The binder covers a surface made mostly of loops on its target, a bacterial Rieske domain-containing protein. One loop presents a serine, a histidine and a pair of aspartates, while another offers exposed valines. Strands contribute a few more side chains, including an arginine, and a glutamate-rich stretch at the end of the chain completes the site.

Target sequence: MSRWIKLASSAQVEAGKVKIFEASGRRIALCNSEGLFFAVQDVCSHDDGPLGEGRLCGQEIECPRHGARFDIRSGAATRMPAVVAIQVFKTKVQDGDVLVELEDEAVEA

The binder is a nanobody (VHH) with this starting sequence: QLQLVESGGGLVQAGGSMRLSCAASRNVTNYHVGWHRQAPGKQRELVAKIYGEYIFYADSVKGRFTISRDNTKNTVYLQMNSLKVEDTAVYYCAAFSVRRGLRYWGQGTQVTVSS

In silico complex, binder last:
């Protein structure tokens, strides 16, 4: 089951910038690429470093620890030492808010 | 929902070996599973992580620690050799769900290395 959650106001992240926000127990890096918002996991797939403390390089987010890069649209690893893709979350802007689609924990079956 | 239970910790002399186990309550093939440690007064740090064939080690443990998994038992292991007093910490198993963006933690197991 998934639901849309407000992550941030669109004004909180300037174009070309990334910031970390928390929603429903997750840390999410919200990227503003030329006015379009992309949400990716904050956890670098290489060493668990905080991606949202890095920088946005065009359509790629760069981890501040070892310079791993990931495409913010697909999550694909694009520069070593990154090898494994990261999760991207669907986003939309509604009434000046950036919403993110999050999946709840599985209900016990 | 995902539960992680660590075992295998205890007291060991410097230079010795110890194996930690992390038993997961269900299949964790689609998770990044790893070991973090936290010494008193220090920040928790990633020690080793496994996801598919991808393996990561912190520089402080390379060549001494080996992470592995047994998918038939839903268990991830940390083999710790040539232990140093500096390795003394509570060791936590963690699993990160890429799909959900959620991290799950075990309760921790104490490893104490005496000189």
């Amino acid at each position: 089951m998934s639901r849309w959650i407000k992550l941030a106001s669109s004004a909180q992240v300037e174009a070309g910038k990334v910031k970390i926000f928390e929603a429903s127990g997750r840390r999410i890096a919200l990227c503003n690429s030329e006015g379009l918002f992309f949400a990716v996991q904050d956890v670098c797939s290489h060493d668990d470093g905080p991606l949202g403390e890095g920088r946005l390089c065009g359509q790629e987010i760069e981890c501040p620890r070892h310079g791993a890069r990931f495409d913010i649209r697909s999550g694909a690893a694009t520069r070593m030492p990154a090898v494994v893709a990261i999760q991207v979350f669907k986003t939309k802007v509604q009434d000046g808010d950036v919403l993110v689609e999050l999946e709840d924990e599985a209900v016990e079956a | 929902q995902l539960q992680l239970v660590e075992s295998g910790g205890g007291l060991v002399q410097a230079g010795g070996s110890m194996r930690l186990s992390c038993a997961a309550s269900r299949n964790v093939t689609n998770y990044h599973v790893g070991w973090h440690r936290q010494a008193p007064g220090k920040q928790r740090e990633l020690v080793a992580k496994i996801y598919g064939e991808y393996i990561f080690y912190a520089d402080s443990v390379k060549g001494r620690f080996t992470i592995s998994r047994d998918n038939t038992k839903n268990t991830v292991y940390l083999q710790m050799n040539s232990l140093k007093v500096e390795d003394t910490a509570v060791y936590y198993c963690a699993a990160f769900s890429v799909r959900r963006g959620l991290r799950y933690w075990g309760q921790g197991t104490q490893v104490t290395v005496s000189s």

Residues are numbered sequentially along each chain, not by an antibody scheme. All structures and binding changes here are computed rather than measured, and reflect how a model that predicts structures rates each variant's interface.

At the start, the binder's second complementarity-determining region (CDR2) lies against the target's Ser45 to Asp48 loop and Val84, while CDR3 reaches target residues including Arg26, Gln87, Glu103 and Glu105. Each variant is made from, and compared with, the parent sequence, meaning the best design up to that point.

## Variant 1: H32F

The CDR1 substitution H32F is computed to be favorable. Histidine only grazes the target's Ser45 and Val84, whereas phenylalanine packs against both. A larger, nonpolar ring probably covers the valine better, and it has no polar atoms that must give up water on binding. Phe32 is carried forward in the parent sequence.

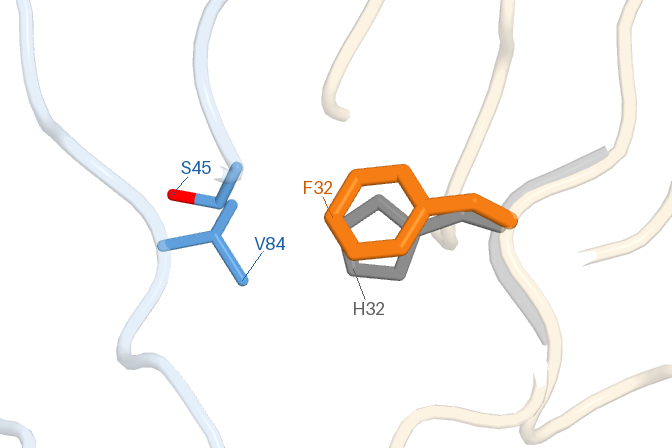
H32F is shown with the old side chain in gray, the new one in orange, and target Ser45 and Val84 in blue. In every panel, a dashed line is a polar contact in that particular model; the text follows the consensus of the predictions, so the two can differ.

## Variant 2: G101R

G101R, in CDR3, brings a large predicted loss. Glycine lies just within reach of the target's Arg26 and Phe89. With arginine there, the binder cannot be placed reliably, so its contacts are unknown. A long, positive side chain may be too bulky for this spot and may also repel target Arg26. The parent keeps glycine.

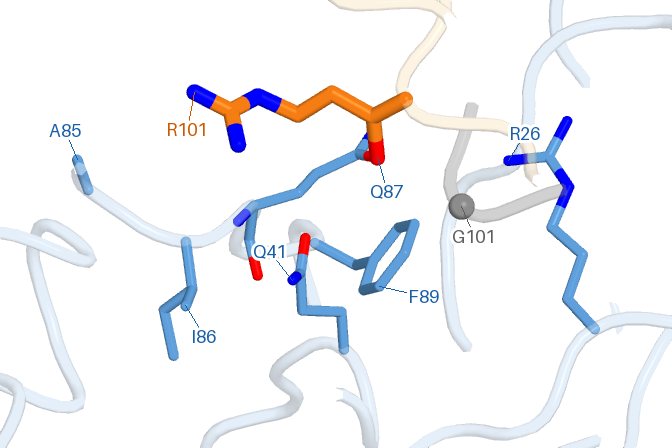
The G101R site is shown with target Arg26, Gln41, Gln87 and Phe89.

## Variant 3: R26P

With R26P in the binder's CDR1, predicted affinity is essentially unchanged. The arginine's salt bridge to target Glu108 gives way to a faint contact from proline, and binder Tyr104 loses its hydrogen bond to target Glu105. These interactions seem to add little, as is common where water competes for polar groups. The substitution is not kept.

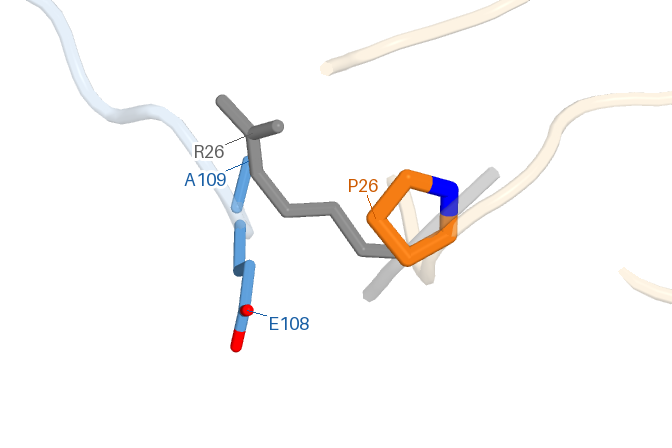
R26P in the binder appears beside target Glu108 and Ala109.

## Variant 4: Y54L

Y54L, in CDR2, is computed to be about neutral. Tyrosine hydrogen-bonds to the backbone of target His46 and rests against target Val83 and Val84, while leucine retains only the Val83 contact. Some nonpolar cover may be all this position needs to supply. Tyr54 stays in the parent.

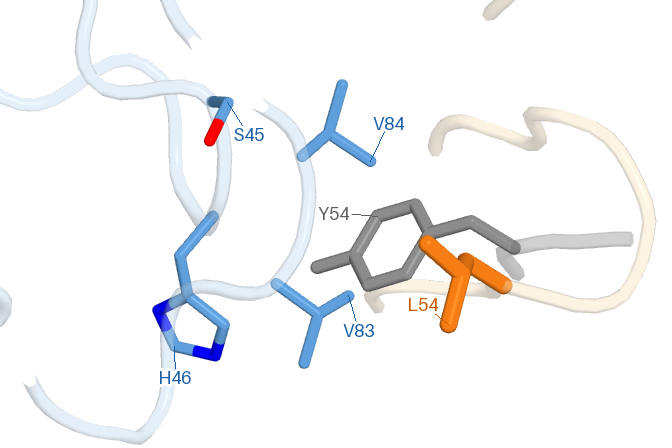
Y54L is drawn with target Ser45, His46, Val83 and Val84.

## Variant 5: R100T

Computed binding goes up sharply with R100T in CDR3. The backbone hydrogen bond to target Arg26 persists, and the salt bridge to target Glu108 becomes a hydrogen bond with close packing. The neighboring binder residues Arg99 and Gly101 also gain backbone hydrogen bonds to target Gln87.

Threonine is short, branched and far less flexible than arginine, so it may seat the whole loop more snugly, outweighing the lost charge pair. Thr100 joins Phe32 in the parent sequence.

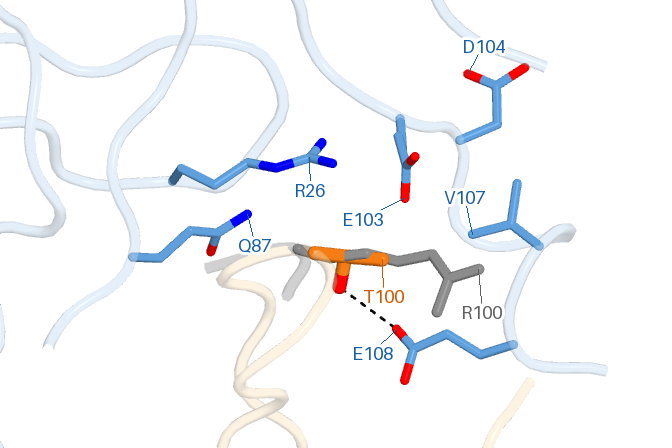
R100T is shown among target Arg26, Gln87, Glu103 and Glu108.

## Variant 6: Y51H

The CDR2 variant Y51H is predicted to bind worse. Tyrosine lies against target Val84, which histidine hardly reaches. A valine side chain offers no hydrogen bonds, so a smaller, more polar ring probably gives up packing and receives nothing in return. The parent retains Tyr51.

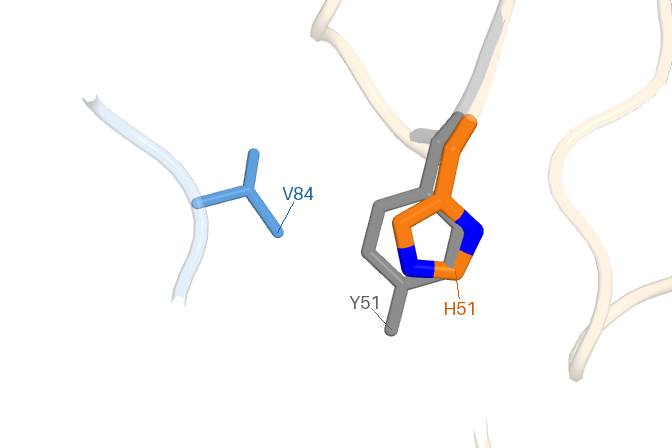
Y51H appears next to target Val84.

## Variant 7: G101A

G101A gives a predicted gain in CDR3. Glycine's backbone hydrogen bond to target Gln87 disappears, and alanine makes only light contact with target Arg26, Gln41 and Phe89, so the contacts alone do not explain the result. A methyl group may restrain the flexible loop while fitting a space too small for arginine. The parent sequence now carries H32F/R100T/G101A.

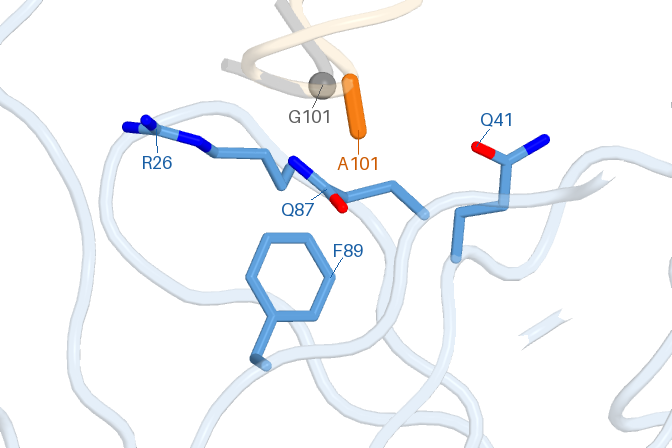
G101A is drawn with target Arg26, Gln41, Gln87 and Phe89.

## Variant 8: Y51M

Predicted affinity is lower with Y51M in CDR2. Methionine only brushes target Val84, where tyrosine packs, and a new hydrogen bond from binder Tyr31 to target Glu105 does not compensate. Taken with the histidine variant, this suggests that a broad ring matters here, beyond simply being aromatic or nonpolar. Tyr51 remains.

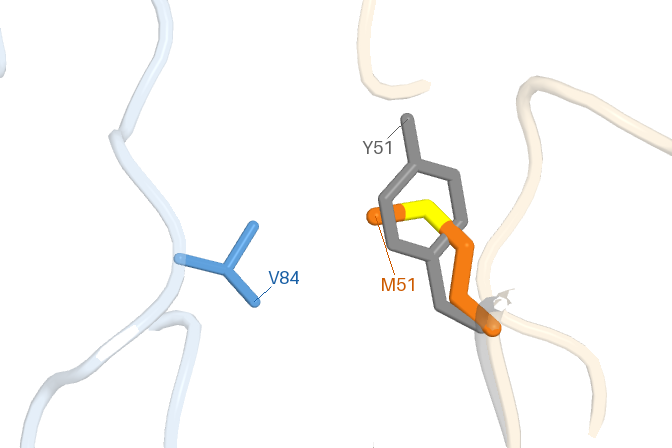
Y51M is shown beside target Val84.

## Variant 9: L102E

L102E, in CDR3, is computed to be unfavorable. Leucine packs against target Gly25, Arg26 and Glu105. Glutamate still lies against that arginine, forms a salt bridge with it and hydrogen-bonds to the Glu105 backbone, but it also brings a negative charge close to target Asp104.

Meanwhile, binder Tyr31, Ser97 and Thr100 lose their hydrogen bonds to target Glu108, as Tyr31, Ser97 and Arg99 pick up contacts with target Glu105. Repulsion and lost packing plausibly cost more than the salt bridge earns. Leucine is retained.

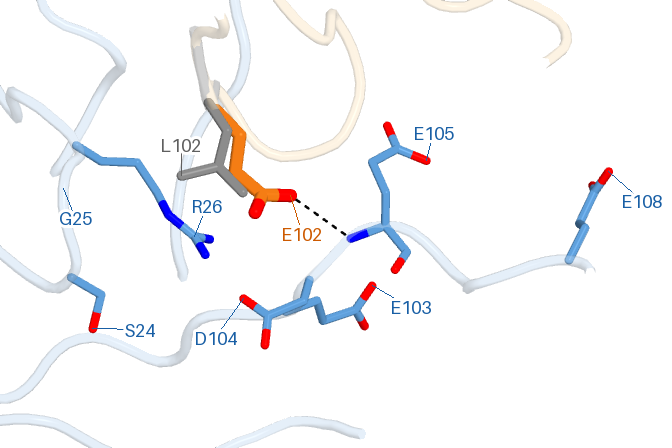
L102E is shown among target Gly25, Arg26, Asp104, Glu105 and Glu108.

## Variant 10: F56E

Computed binding goes down steeply with F56E in CDR2. Phenylalanine covers target His46 and Asp47, whereas the glutamate variant yields no trustworthy arrangement of the complex. The likely difficulty is that it removes a flat packing surface and puts a negative charge beside an already acidic loop. The parent keeps Phe56.

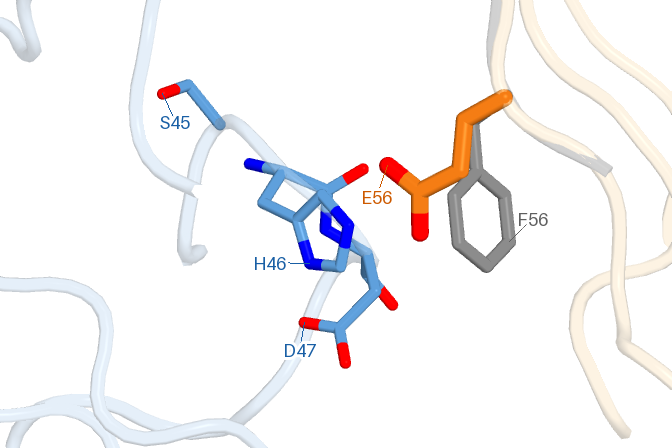
F56E, laid onto the parent's pose, is shown with target Ser45, His46 and Asp47.

## Variant 11: V98E

The CDR3 variant V98E is predicted to bind much worse. Valine has only marginal contact with target Gln87, and glutamate skims target Gln41 and the stretch from Val84 to Gln87 without forming a salt bridge or hydrogen bond. Such light contacts do not account for the size of the effect, though partly burying an unpaired charge could. Val98 stays.

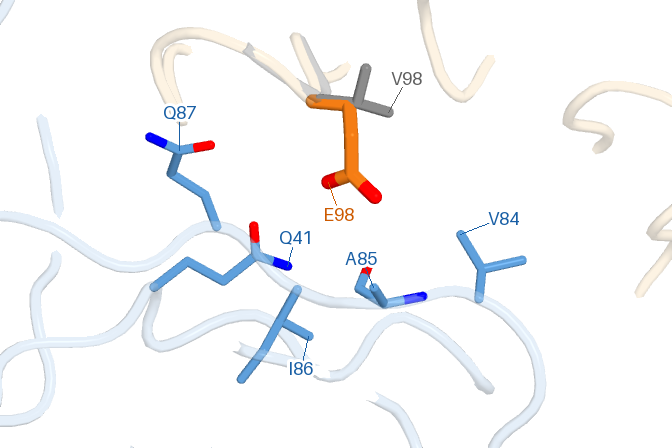
V98E is drawn with target Gln41, Val84, Ala85, Ile86 and Gln87.

## Variant 12: T100Y

T100Y, in CDR3, leaves computed binding about level. The backbone hydrogen bond to target Arg26 survives, but tyrosine exchanges threonine's hold on target Glu108 for packing along target Glu103, Asp104 and Glu105. Binder Tyr31 moves its hydrogen bond from Glu108 to Glu105, binder Ser97 lets go of Glu108, and binder Leu102 no longer packs against Glu105. The ring's new contacts appear to offset these losses. Thr100 remains in the parent.

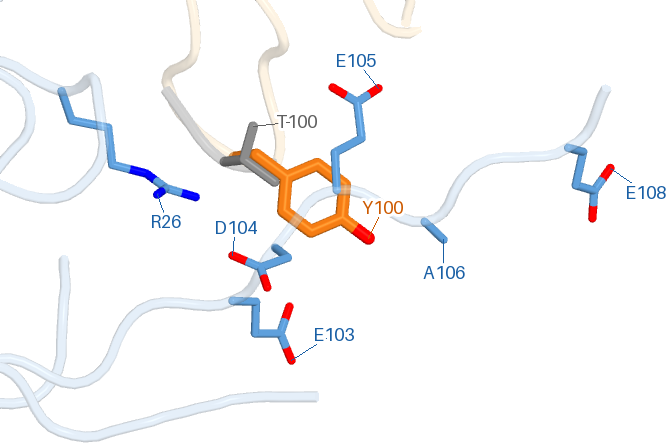
T100Y appears with target Arg26, Glu103, Asp104, Glu105 and Glu108.

## Variant 13: S97V

S97V, also in CDR3, is computed to be strongly unfavorable. Serine hydrogen-bonds to target Glu108, while valine finds no lasting partner on the target. Elsewhere, binder Tyr31 loses its hydrogen bond to Glu108, Arg99 its backbone bond to target Gln87, and Leu102 its contact with target Gly25.

Binder Arg99 and Ala101 gain packing against target Glu103 and Phe89, respectively, but this falls well short. Replacing a small hydroxyl side chain with a branched, nonpolar one probably reshapes the loop. Serine is kept.

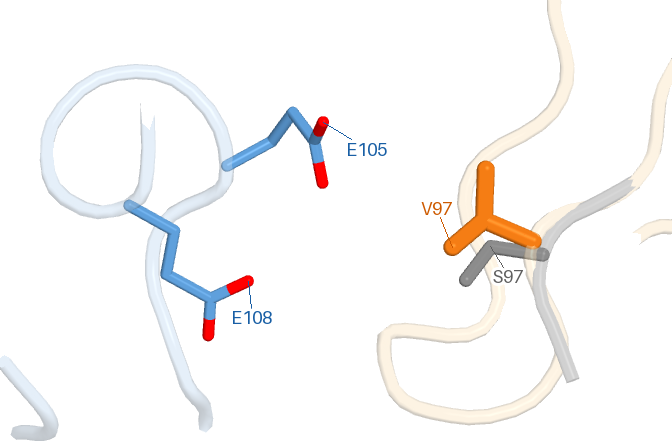
S97V is shown with target Glu105 and Glu108.

## Variant 14: F32H

F32H, which restores the starting residue in CDR1, is a predicted loss. Histidine still packs against target Ser45 but lacks phenylalanine's contact with target Val84. Phenylalanine is thus preferred both before and after the CDR3 substitutions, and coverage of the valine is the likely reason. Phe32 stays.

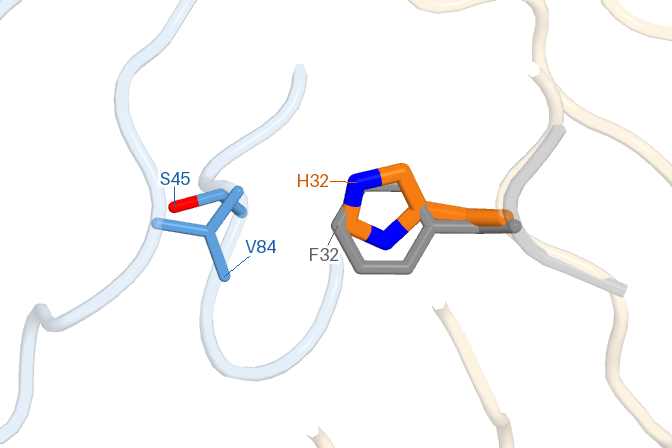
F32H is drawn beside target Ser45 and Val84.

## Variant 15: Y31N

Predicted affinity hardly moves with Y31N in CDR1. Tyrosine both hydrogen-bonds to target Glu108 and packs against it, whereas asparagine scarcely meets it. This contact therefore seems dispensable, and its disappearance alone is unlikely to explain the predicted losses with L102E and S97V. The parent is unchanged.

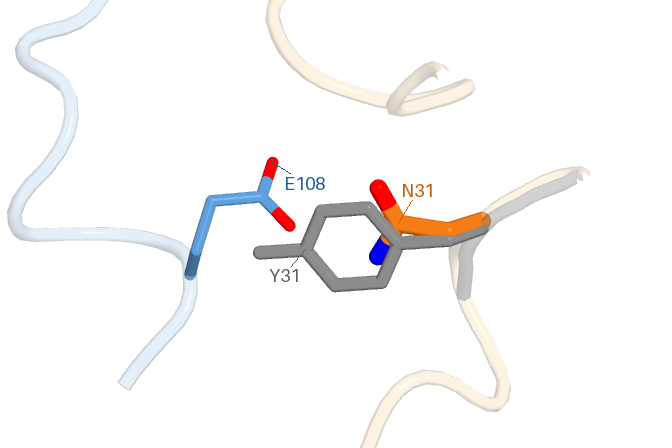
Y31N appears beside target Glu108.

## Variant 16: K49H

K49H, in CDR2, produces a large predicted loss. Lysine forms a salt bridge with target Asp48 and a hydrogen bond to the backbone of target Ser45. Histidine instead bonds to the backbone of target His46, and binder Tyr54 gains a hydrogen bond to that residue too. Being shorter and mostly uncharged, histidine probably cannot replace lysine's positive charge against this acidic loop. Lys49 is retained.

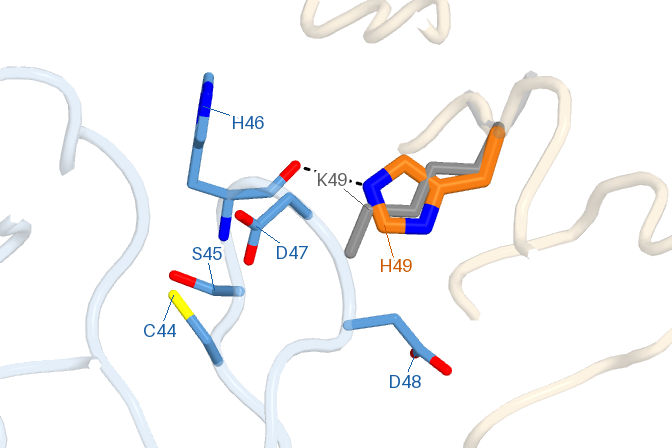
K49H is shown with the target loop from Cys44 to Asp48.

## Variant 17: F56L

With F56L in CDR2, computed binding goes down. Leucine packs against target His46 and Asp47 as phenylalanine does, so the local contacts offer little explanation, although a flat ring may fit there better. Binder Lys49 gains a hydrogen bond to the His46 backbone, while binder Tyr31, Ser97 and Thr100 lose theirs to target Glu108, which may reflect a wider shift. The parent keeps phenylalanine.

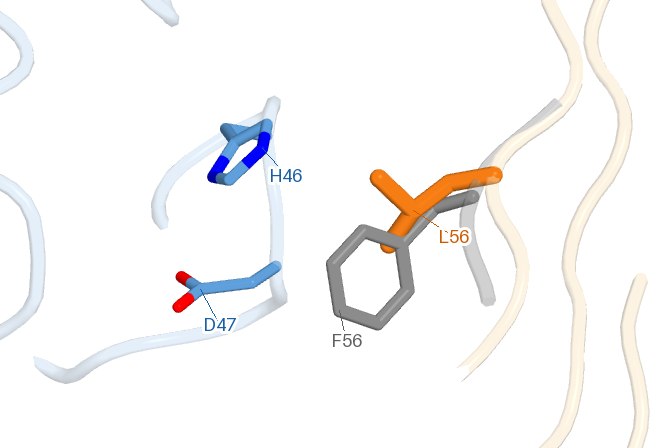
F56L is drawn with target His46 and Asp47.

## Variant 18: R26Y

The CDR1 variant R26Y is predicted to bind about as well as the parent. The binder's arginine here packs against target Glu108 and hydrogen-bonds to its backbone, while tyrosine merely grazes target Glu105. Binder Tyr31, Ser97 and Thr100 lose their hydrogen bonds to Glu108, and Tyr31 gains one to Glu105. The target's acidic end apparently accepts more than one arrangement. The substitution is not adopted.

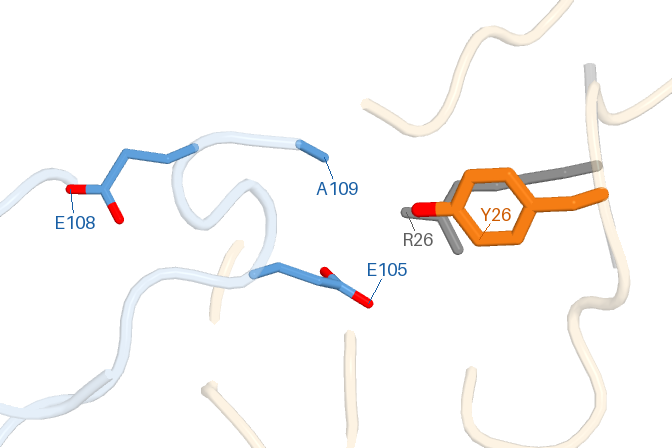
R26Y in the binder is shown with target Glu105, Glu108 and Ala109.

## What this target wants from a binder

The best design overall is H32F/R100T/G101A. Its interface is modelled with confidence, and its predicted affinity is much higher than that of the starting design.

Final sequence: QLQLVESGGGLVQAGGSMRLSCAASRNVTNYFVGWHRQAPGKQRELVAKIYGEYIFYADSVKGRFTISRDNTKNTVYLQMNSLKVEDTAVYYCAAFSVRTALRYWGQGTQVTVSS

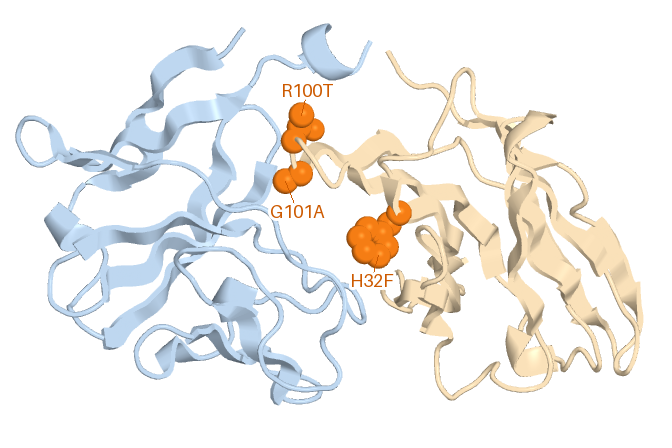
The whole final complex is shown with the target in pale blue, the binder in pale orange and the H32F/R100T/G101A side chains as orange spheres.

At the target's Ser45 to Asp48 loop, the predictions favor positive charge together with aromatic packing. Binder Lys49 pairs with Asp48, and Phe56 covers His46 and Asp47. Binder His36, Leu46 and Arg103 also contact this loop, though no variant tests them. Over target Val84, large rings are preferred, with phenylalanine at binder position 32 and tyrosine at 51.

In CDR3, the predictions favor compact residues: serine at 97, valine at 98 and alanine at 101, followed by a nonpolar leucine at 102 against target Gly25, Arg26 and Glu105. Position 100 does better uncharged, with threonine and tyrosine about equal. Binder positions 26, 31 and 54 tolerate the substitutions tried, and no particular pattern of hydrogen bonds to target Glu108 appears essential.

The predictions argue against glutamate at binder positions 56, 98 and 102, even where it can form a salt bridge. They also disfavor arginine at 101, valine at 97, histidine in place of Lys49, and smaller or non-aromatic replacements for the rings at 32, 51 and 56.